The target is the flavin-dependent monooxygenase reductase subunit HsaB.

Target sequence: MIIDAGLDGRALREAFGQFPSGVVAVCAEVAGERIGIAASSFVPLSLDPPLVAVCIQNTSTTWPRLRRSPRIGISVLGEGHDQAVLSLAAKTGDRFAGLLTRTNDGGALFIDGAGLALDTSVQQEVPAGDHRIVVMGVREIHTQVGVAPIVFHRSSLRRLHQEPA

Starting minibinder: SYFYPIYVRDKDGKEVLLYPFPIDPEEEQPSEEEQEELGQKAQAWVTAKANGEDQDVIDEALQAFYQLLFDLYLDPLNAN

Predicted complex (target, then binder):
Amino acid sequence: MIIDAGLDGRALREAFGQFPSGVVAVCAEVAGERIGIAASSFVPLSLDPPLVAVCIQNTSTTWPRLRRSPRIGISVLGEGHDQAVLSLAAKTGDRFAGLLTRTNDGGALFIDGAGLALDTSVQQEVPAGDHRIVVMGVREIHTQVGVAPIVFHRSSLRRLHQEPA
Amino acid sequence: SYFYPIYVRDKDGKEVLLYPFPIDPEEEQPSEEEQEELGQKAQAWVTAKANGEDQDVIDEALQAFYQLLFDLYLDPLNAN
Repeated sequence: MIIDAGLDGRALREAFGQFPSGVVAVCAEVAGERIGIAASSFVPLSLDPPLVAVCIQNTSTTWPRLRRSPRIGISVLGEGHDQAVLSLAAKTGDRFAGLLTRTNDGGALFIDGAGLALDTSVQQEVPAGDHRIVVMGVREIHTQVGVAPIVFHRSSLRRLHQEPA
Repeated sequence: SYFYPIYVRDKDGKEVLLYPFPIDPEEEQPSEEEQEELGQKAQAWVTAKANGEDQDVIDEALQAFYQLLFDLYLDPLNAN
């Protein structure tokens, strides 16, 4: 099949959506305020040193606020987190209303119930077109067994297929 | 805090909550026509799934719903 998608932003976002991804919450608490975004651009990057990356729009009004925290929590969202994804992506309103969270001493904020939670600190921000690649050092890792991930594919929140018993 | 709830009718005709998400009612909202269109797309997806339609039909309905939801209320996730 020949893709007849132009190189405008909507066509590119639709085409890029053919690549399936997880969804992460990238969150911190600064001066008592919970701050965060939902993103599909998470990459486990390096094992030694332990690094991850997330791509953030240059126009994000949230990232400058989030960046003030010494630590940033990354939660890999699971099948019970559809509402958390929508809330953290909301254009307006309190993104954290109705969400259960915990914050550590460094300001990293985590969404309860995630299968993977990473306590991180920013190490580098790399310009890449209309985004920046935020490279983060992993400080602590917490896992929860039995949490199937939510999948982002073709602009939609989906589930992994369950094999028949 | 204020939430915009998405309600759909299930296979028995019962109105159920699909997803709430936060809004700021002091900000400009999508038009009533846009809000109605979003509800129609959510309903179309739920109905297609409940009817056991072919997977490509269900997926197309799901995609149409989420695309409009992101256009009206959410920041994009991919190519953030």

All structures and binding outcomes here were computed, and none has experimental backing.

## Leu62→Lys and Leu77→Tyr

Once Leu62→Lys and Leu77→Tyr were in the binder, predicted affinity was far lower than for the starting design, which remained the current lead. Leu62, in the second helix, had rested against target Ser156. Leu77, in the C-terminal loop, had nestled against target Val23, Ala38 and Phe152 while its backbone hydrogen-bonded to Ser40. The candidate could not be placed reliably; tyrosine may have been too bulky, but neither substitution was tested alone.

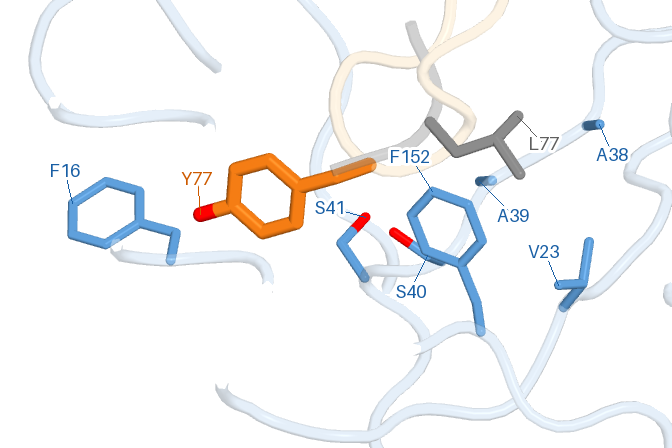
Leu77→Tyr, with the old side chain gray, the new one orange, and target residues including Val23, Ala38 and Phe152 blue. Dashes in these pictures mark polar contacts in a single prediction; the text counts only contacts that most of the models share.

## Tyr66→Phe

Introduced into the binder, Tyr66→Phe severely compromised predicted affinity. Tyr66, on the second helix, had lain against target Ser155, Ser156 and Leu157, and no convincing complex emerged without its hydroxyl. Those packing contacts did not explain so large a loss.

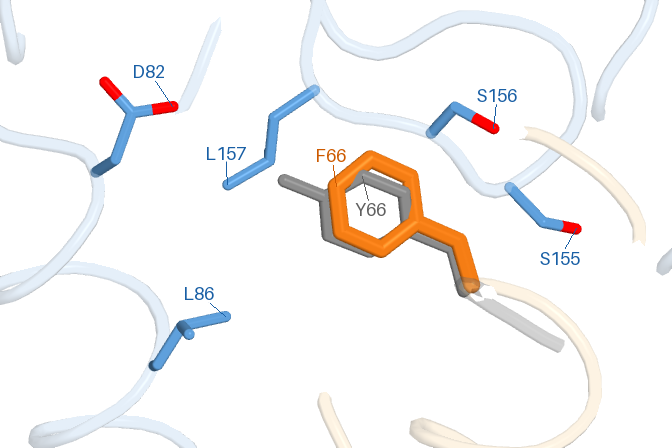
Tyr66→Phe, overlaid on the earlier pose beside target Ser155, Ser156 and Leu157.

## Asp75→Trp and Ala79→His

Taken together, Asp75→Trp and Ala79→His appeared to strongly disfavor modelled binding. In the binder's terminal loop, Asp75 had formed a salt bridge with target Arg95 and a backbone hydrogen bond with Ala89, while the Ala79 backbone bonded to target His131. The candidate's position was uncertain, so lost charge and added bulk both remained plausible causes.

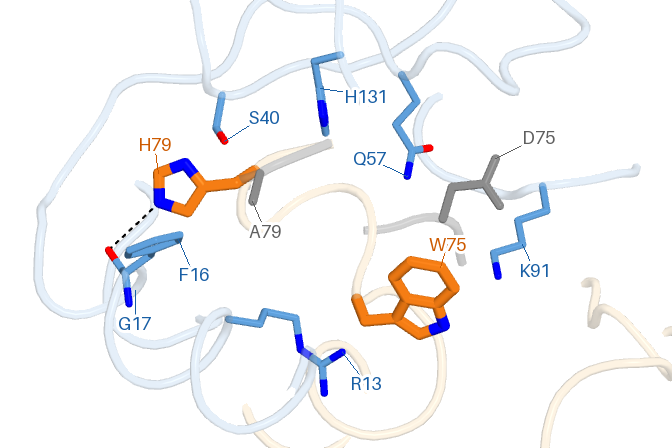
Asp75→Trp and Ala79→His, with target residues including Arg13, Lys91 and His131.

## Pro22→Asp and Ala79→Thr

With Pro22→Asp and Ala79→Thr, predicted binding deteriorated sharply relative to the current lead. Pro22, on the binder's second strand, had fitted against target Ser87, Ala90, Gly93 and Asp94. No dependable pose remained. A carboxylate might have repelled Asp94, or threonine might have disturbed the loop near target His131.

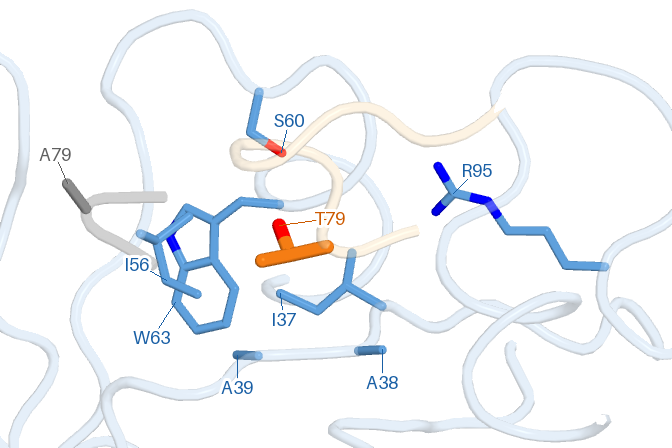
Ala79→Thr, overlaid on the earlier pose, with target residues including Ala38, Ile56 and Trp63.

## Phe21→Gln

As for Phe21→Gln, this candidate was predicted to bind much more loosely, with no well-defined placement. Phe21, on the second strand, had only grazed target Leu86, which hardly accounted for the loss. Perhaps a hydrophobic side chain here also supported the binder's own fold.

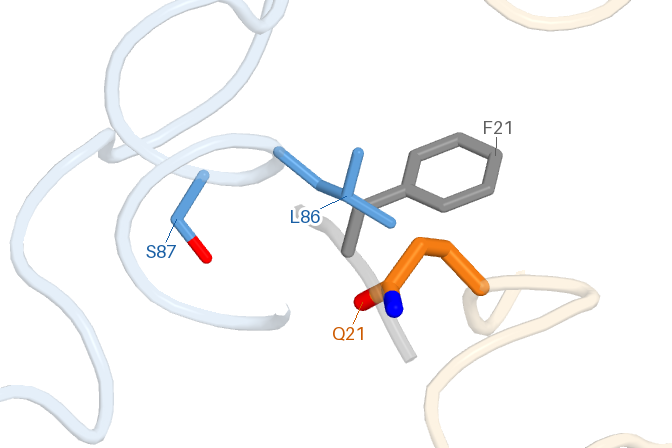
Phe21→Gln, overlaid on the earlier pose near target Leu86 and Ser87.

## Leu77→His

The binder bearing Leu77→His was expected to engage the target far less tightly than the current lead. No trustworthy arrangement replaced leucine's contacts with target Val23, Ala38 and Phe152. This single loop substitution suggested that a polar ring suited that hydrophobic patch poorly.

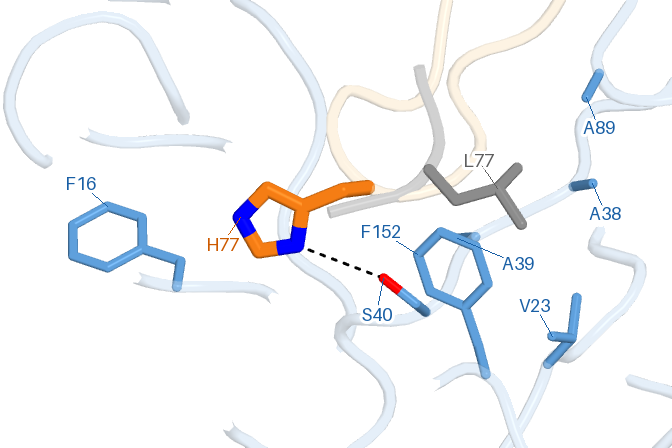
Leu77→His, with target residues including Val23, Ala38, Ser40 and Phe152.

## Asp75→Ser and Leu77→Asp

Once Asp75→Ser and Leu77→Asp were in the terminal loop, computed affinity was much lower and the bound geometry unresolved. Serine lacked the charge that had paired with target Arg95, and aspartate would be costly to bury against target Val23 and Phe152. Either could have been responsible.

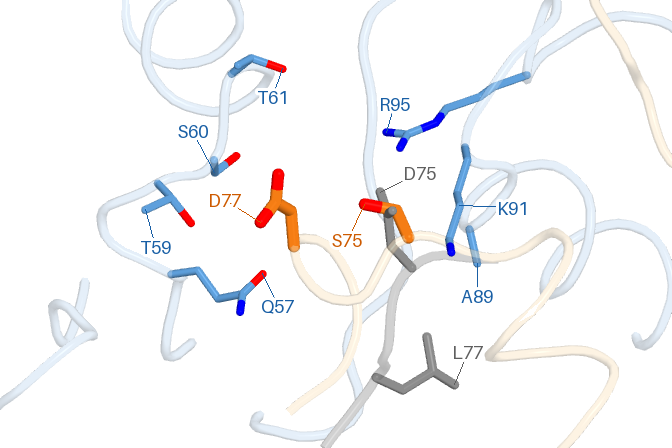
Asp75→Ser and Leu77→Asp, overlaid on the earlier pose, with target residues including Gln57, Ala89 and Arg95.

## Ile23→Thr and Asp24→Leu

Introduced together, Ile23→Thr and Asp24→Leu gave a greatly reduced predicted affinity. In the loop after the binder's second strand, Ile23 had brushed target Thr92 and Gly93, and the Asp24 backbone had hydrogen-bonded to Thr92. The loop's shape may have changed, but there was no reliable complex in which to check.

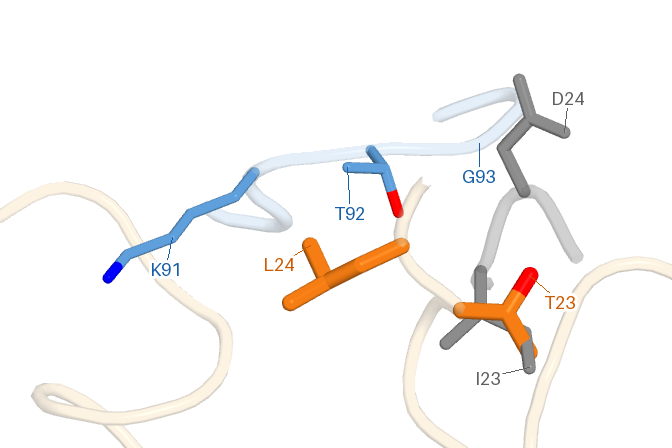
Ile23→Thr and Asp24→Leu, overlaid on the earlier pose beside target Lys91, Thr92 and Gly93.

## Leu74→Val

On its own, Leu74→Val appeared to heavily disfavor modelled binding and left the pose in doubt. Leu74 had reached from the terminal loop to target Leu86, Ala89 and Ala90. Valine is also hydrophobic, but being shorter and β-branched, it probably could not fill the same space.

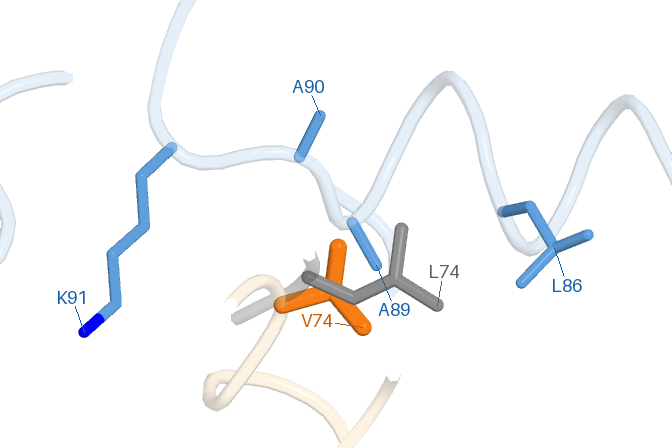
Leu74→Val, with target Leu86, Ala89, Ala90 and Lys91.

## Ile23→His

With Ile23→His, predicted binding deteriorated steeply relative to the current lead, still the starting design, and no credible pose emerged. Isoleucine's faint contacts with target Thr92 and Gly93 offered little explanation, though a role in shaping the binder's loop would fit both candidates altered here.

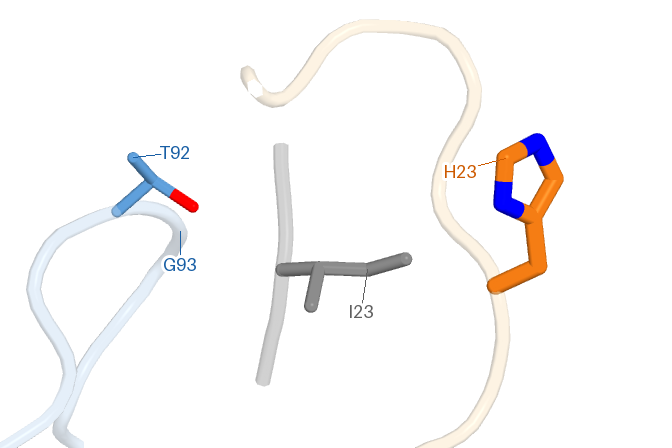
Ile23→His, overlaid on the earlier pose near target Thr92 and Gly93.

## Pro20→Arg

As for Pro20→Arg, this candidate was predicted to bind much more tightly and became the current lead. Pro20, on the second strand, had scarcely reached target Gln83, whereas Arg20 hydrogen-bonded to it through the binder's backbone. Binder Asp24 and Asp75 also gained packing against target Thr92 and Lys91, respectively. Since proline restricts the backbone and lacks an amide hydrogen, removing it may have mattered more than adding a charge.

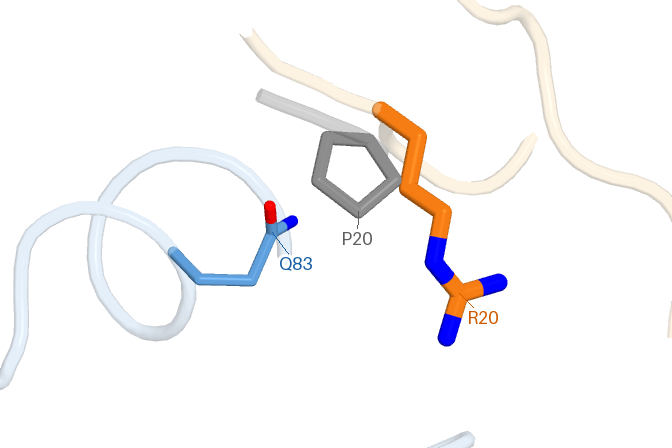
Pro20→Arg beside target Gln83.

## Pro22→Ile

The binder bearing Pro22→Ile was modelled to engage the target far less tightly than the current lead. Isoleucine kept contact with target Ser87 and Gly93 but lost Ala90 and Asp94. Binder Leu74 also lost Ala90, although Leu77 gained target Ala39. Proline's compact ring seemed the better match for this surface.

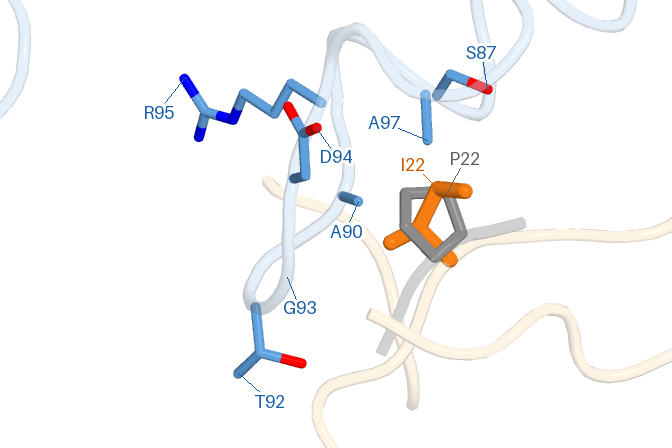
Pro22→Ile, with target residues including Ser87, Ala90, Gly93 and Asp94.

## Glu60→Asp

Once Glu60→Asp was in the sequence, predicted affinity was about unchanged, and the current lead stayed. Glu60, on the second helix, had made no consistent target contact, while Asp60 formed a salt bridge with target Arg154. Such a pair may only repay the cost of shedding water.

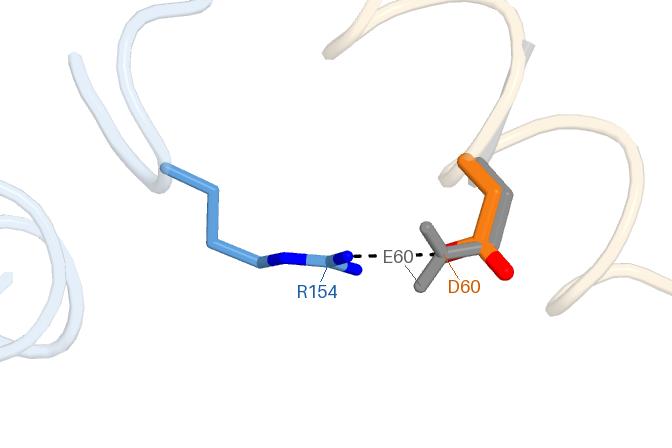
Glu60→Asp beside target Arg154.

## Leu62→Ala

Introduced into the second helix, Leu62→Ala improved predicted affinity and joined Arg20 in the current lead. Leucine had leaned on target Ser156 and Arg158, whereas alanine only skimmed Ser156. Elsewhere, binder Tyr19 gained packing with target Asp82, and binder Asp75 lost its packing with target Lys91. Less bulk beside these polar residues may have let the binder settle differently.

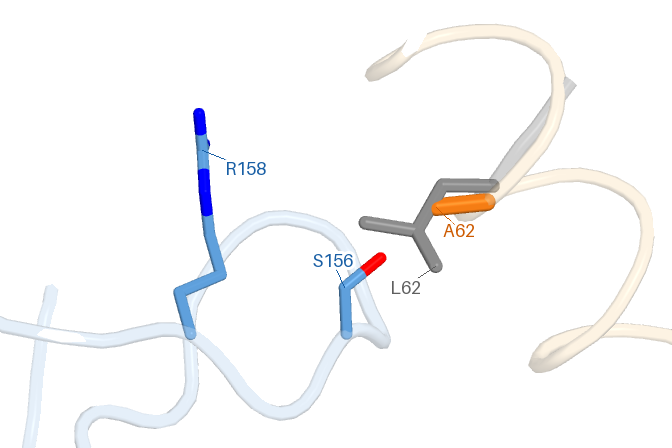
Leu62→Ala, with target Ser156 and Arg158.

## Phe21→Ile and Glu60→Asp

Taken together, Phe21→Ile and Glu60→Asp appeared to favor modelled binding, and both were kept. Ile21 sat against target Leu86, as phenylalanine had in the current lead, and Asp60 again paired with target Arg154. Binder Asp75 regained target Lys91, while Pro76 lost its contact with target Arg13 and Asn80 its backbone hydrogen bond with target Gln57. The earlier neutral result for Glu60→Asp pointed toward isoleucine as the contributor, but that comparison predated Ala62.

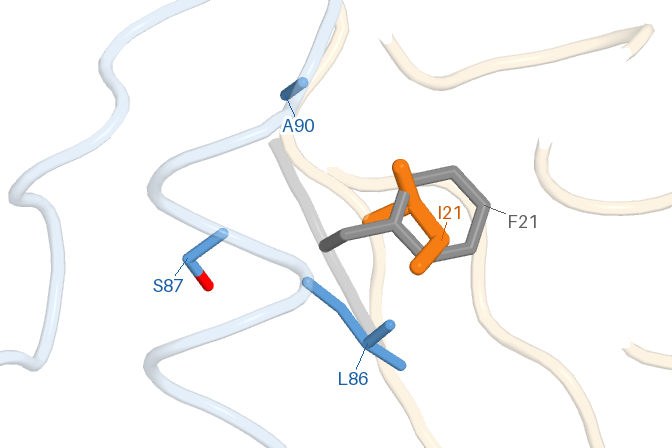
Phe21→Ile, with target Leu86, Ser87 and Ala90.

## What the predictions favored

The best design carried Pro20→Arg, Phe21→Ile, Glu60→Asp and Leu62→Ala. It had a confidently modelled interface and far better predicted binding than the start.

Final sequence: SYFYPIYVRDKDGKEVLLYRIPIDPEEEQPSEEEQEELGQKAQAWVTAKANGEDQDVIDDAAQAFYQLLFDLYLDPLNAN

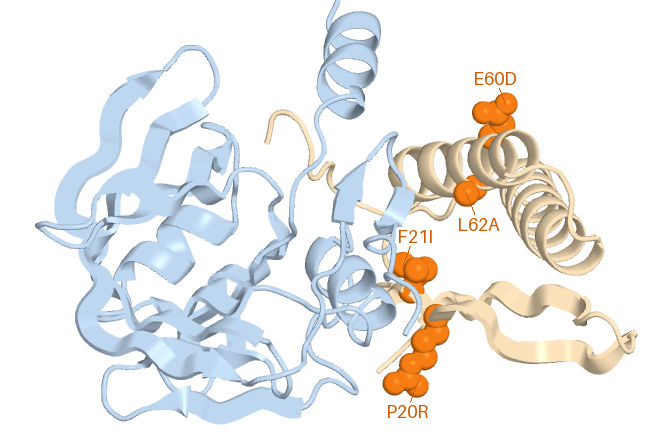
The final complex, with the target pale blue, the binder pale orange, and side chains differing from the start as orange spheres.

The predictions favored leucine at binder positions 74 and 77, covering the target's hydrophobic patches around Leu86 and Phe152, along with compact Pro22 and the hydroxyl-bearing ring of Tyr66. They preferred arginine over proline at 20, a hydrophobic residue at 21, isoleucine at 23 and a small side chain at 62. Binder Asp59, Asp60 and Asp75 paired with target Arg158, Arg154 and Arg95, respectively, although adding the Asp60 bridge alone brought no predicted gain.

The substitutions to avoid, by these predictions, were polar residues at 21 or 77, histidine at 23, and replacements for Pro22. Even the conservative Tyr66→Phe and Leu74→Val carried large computed penalties.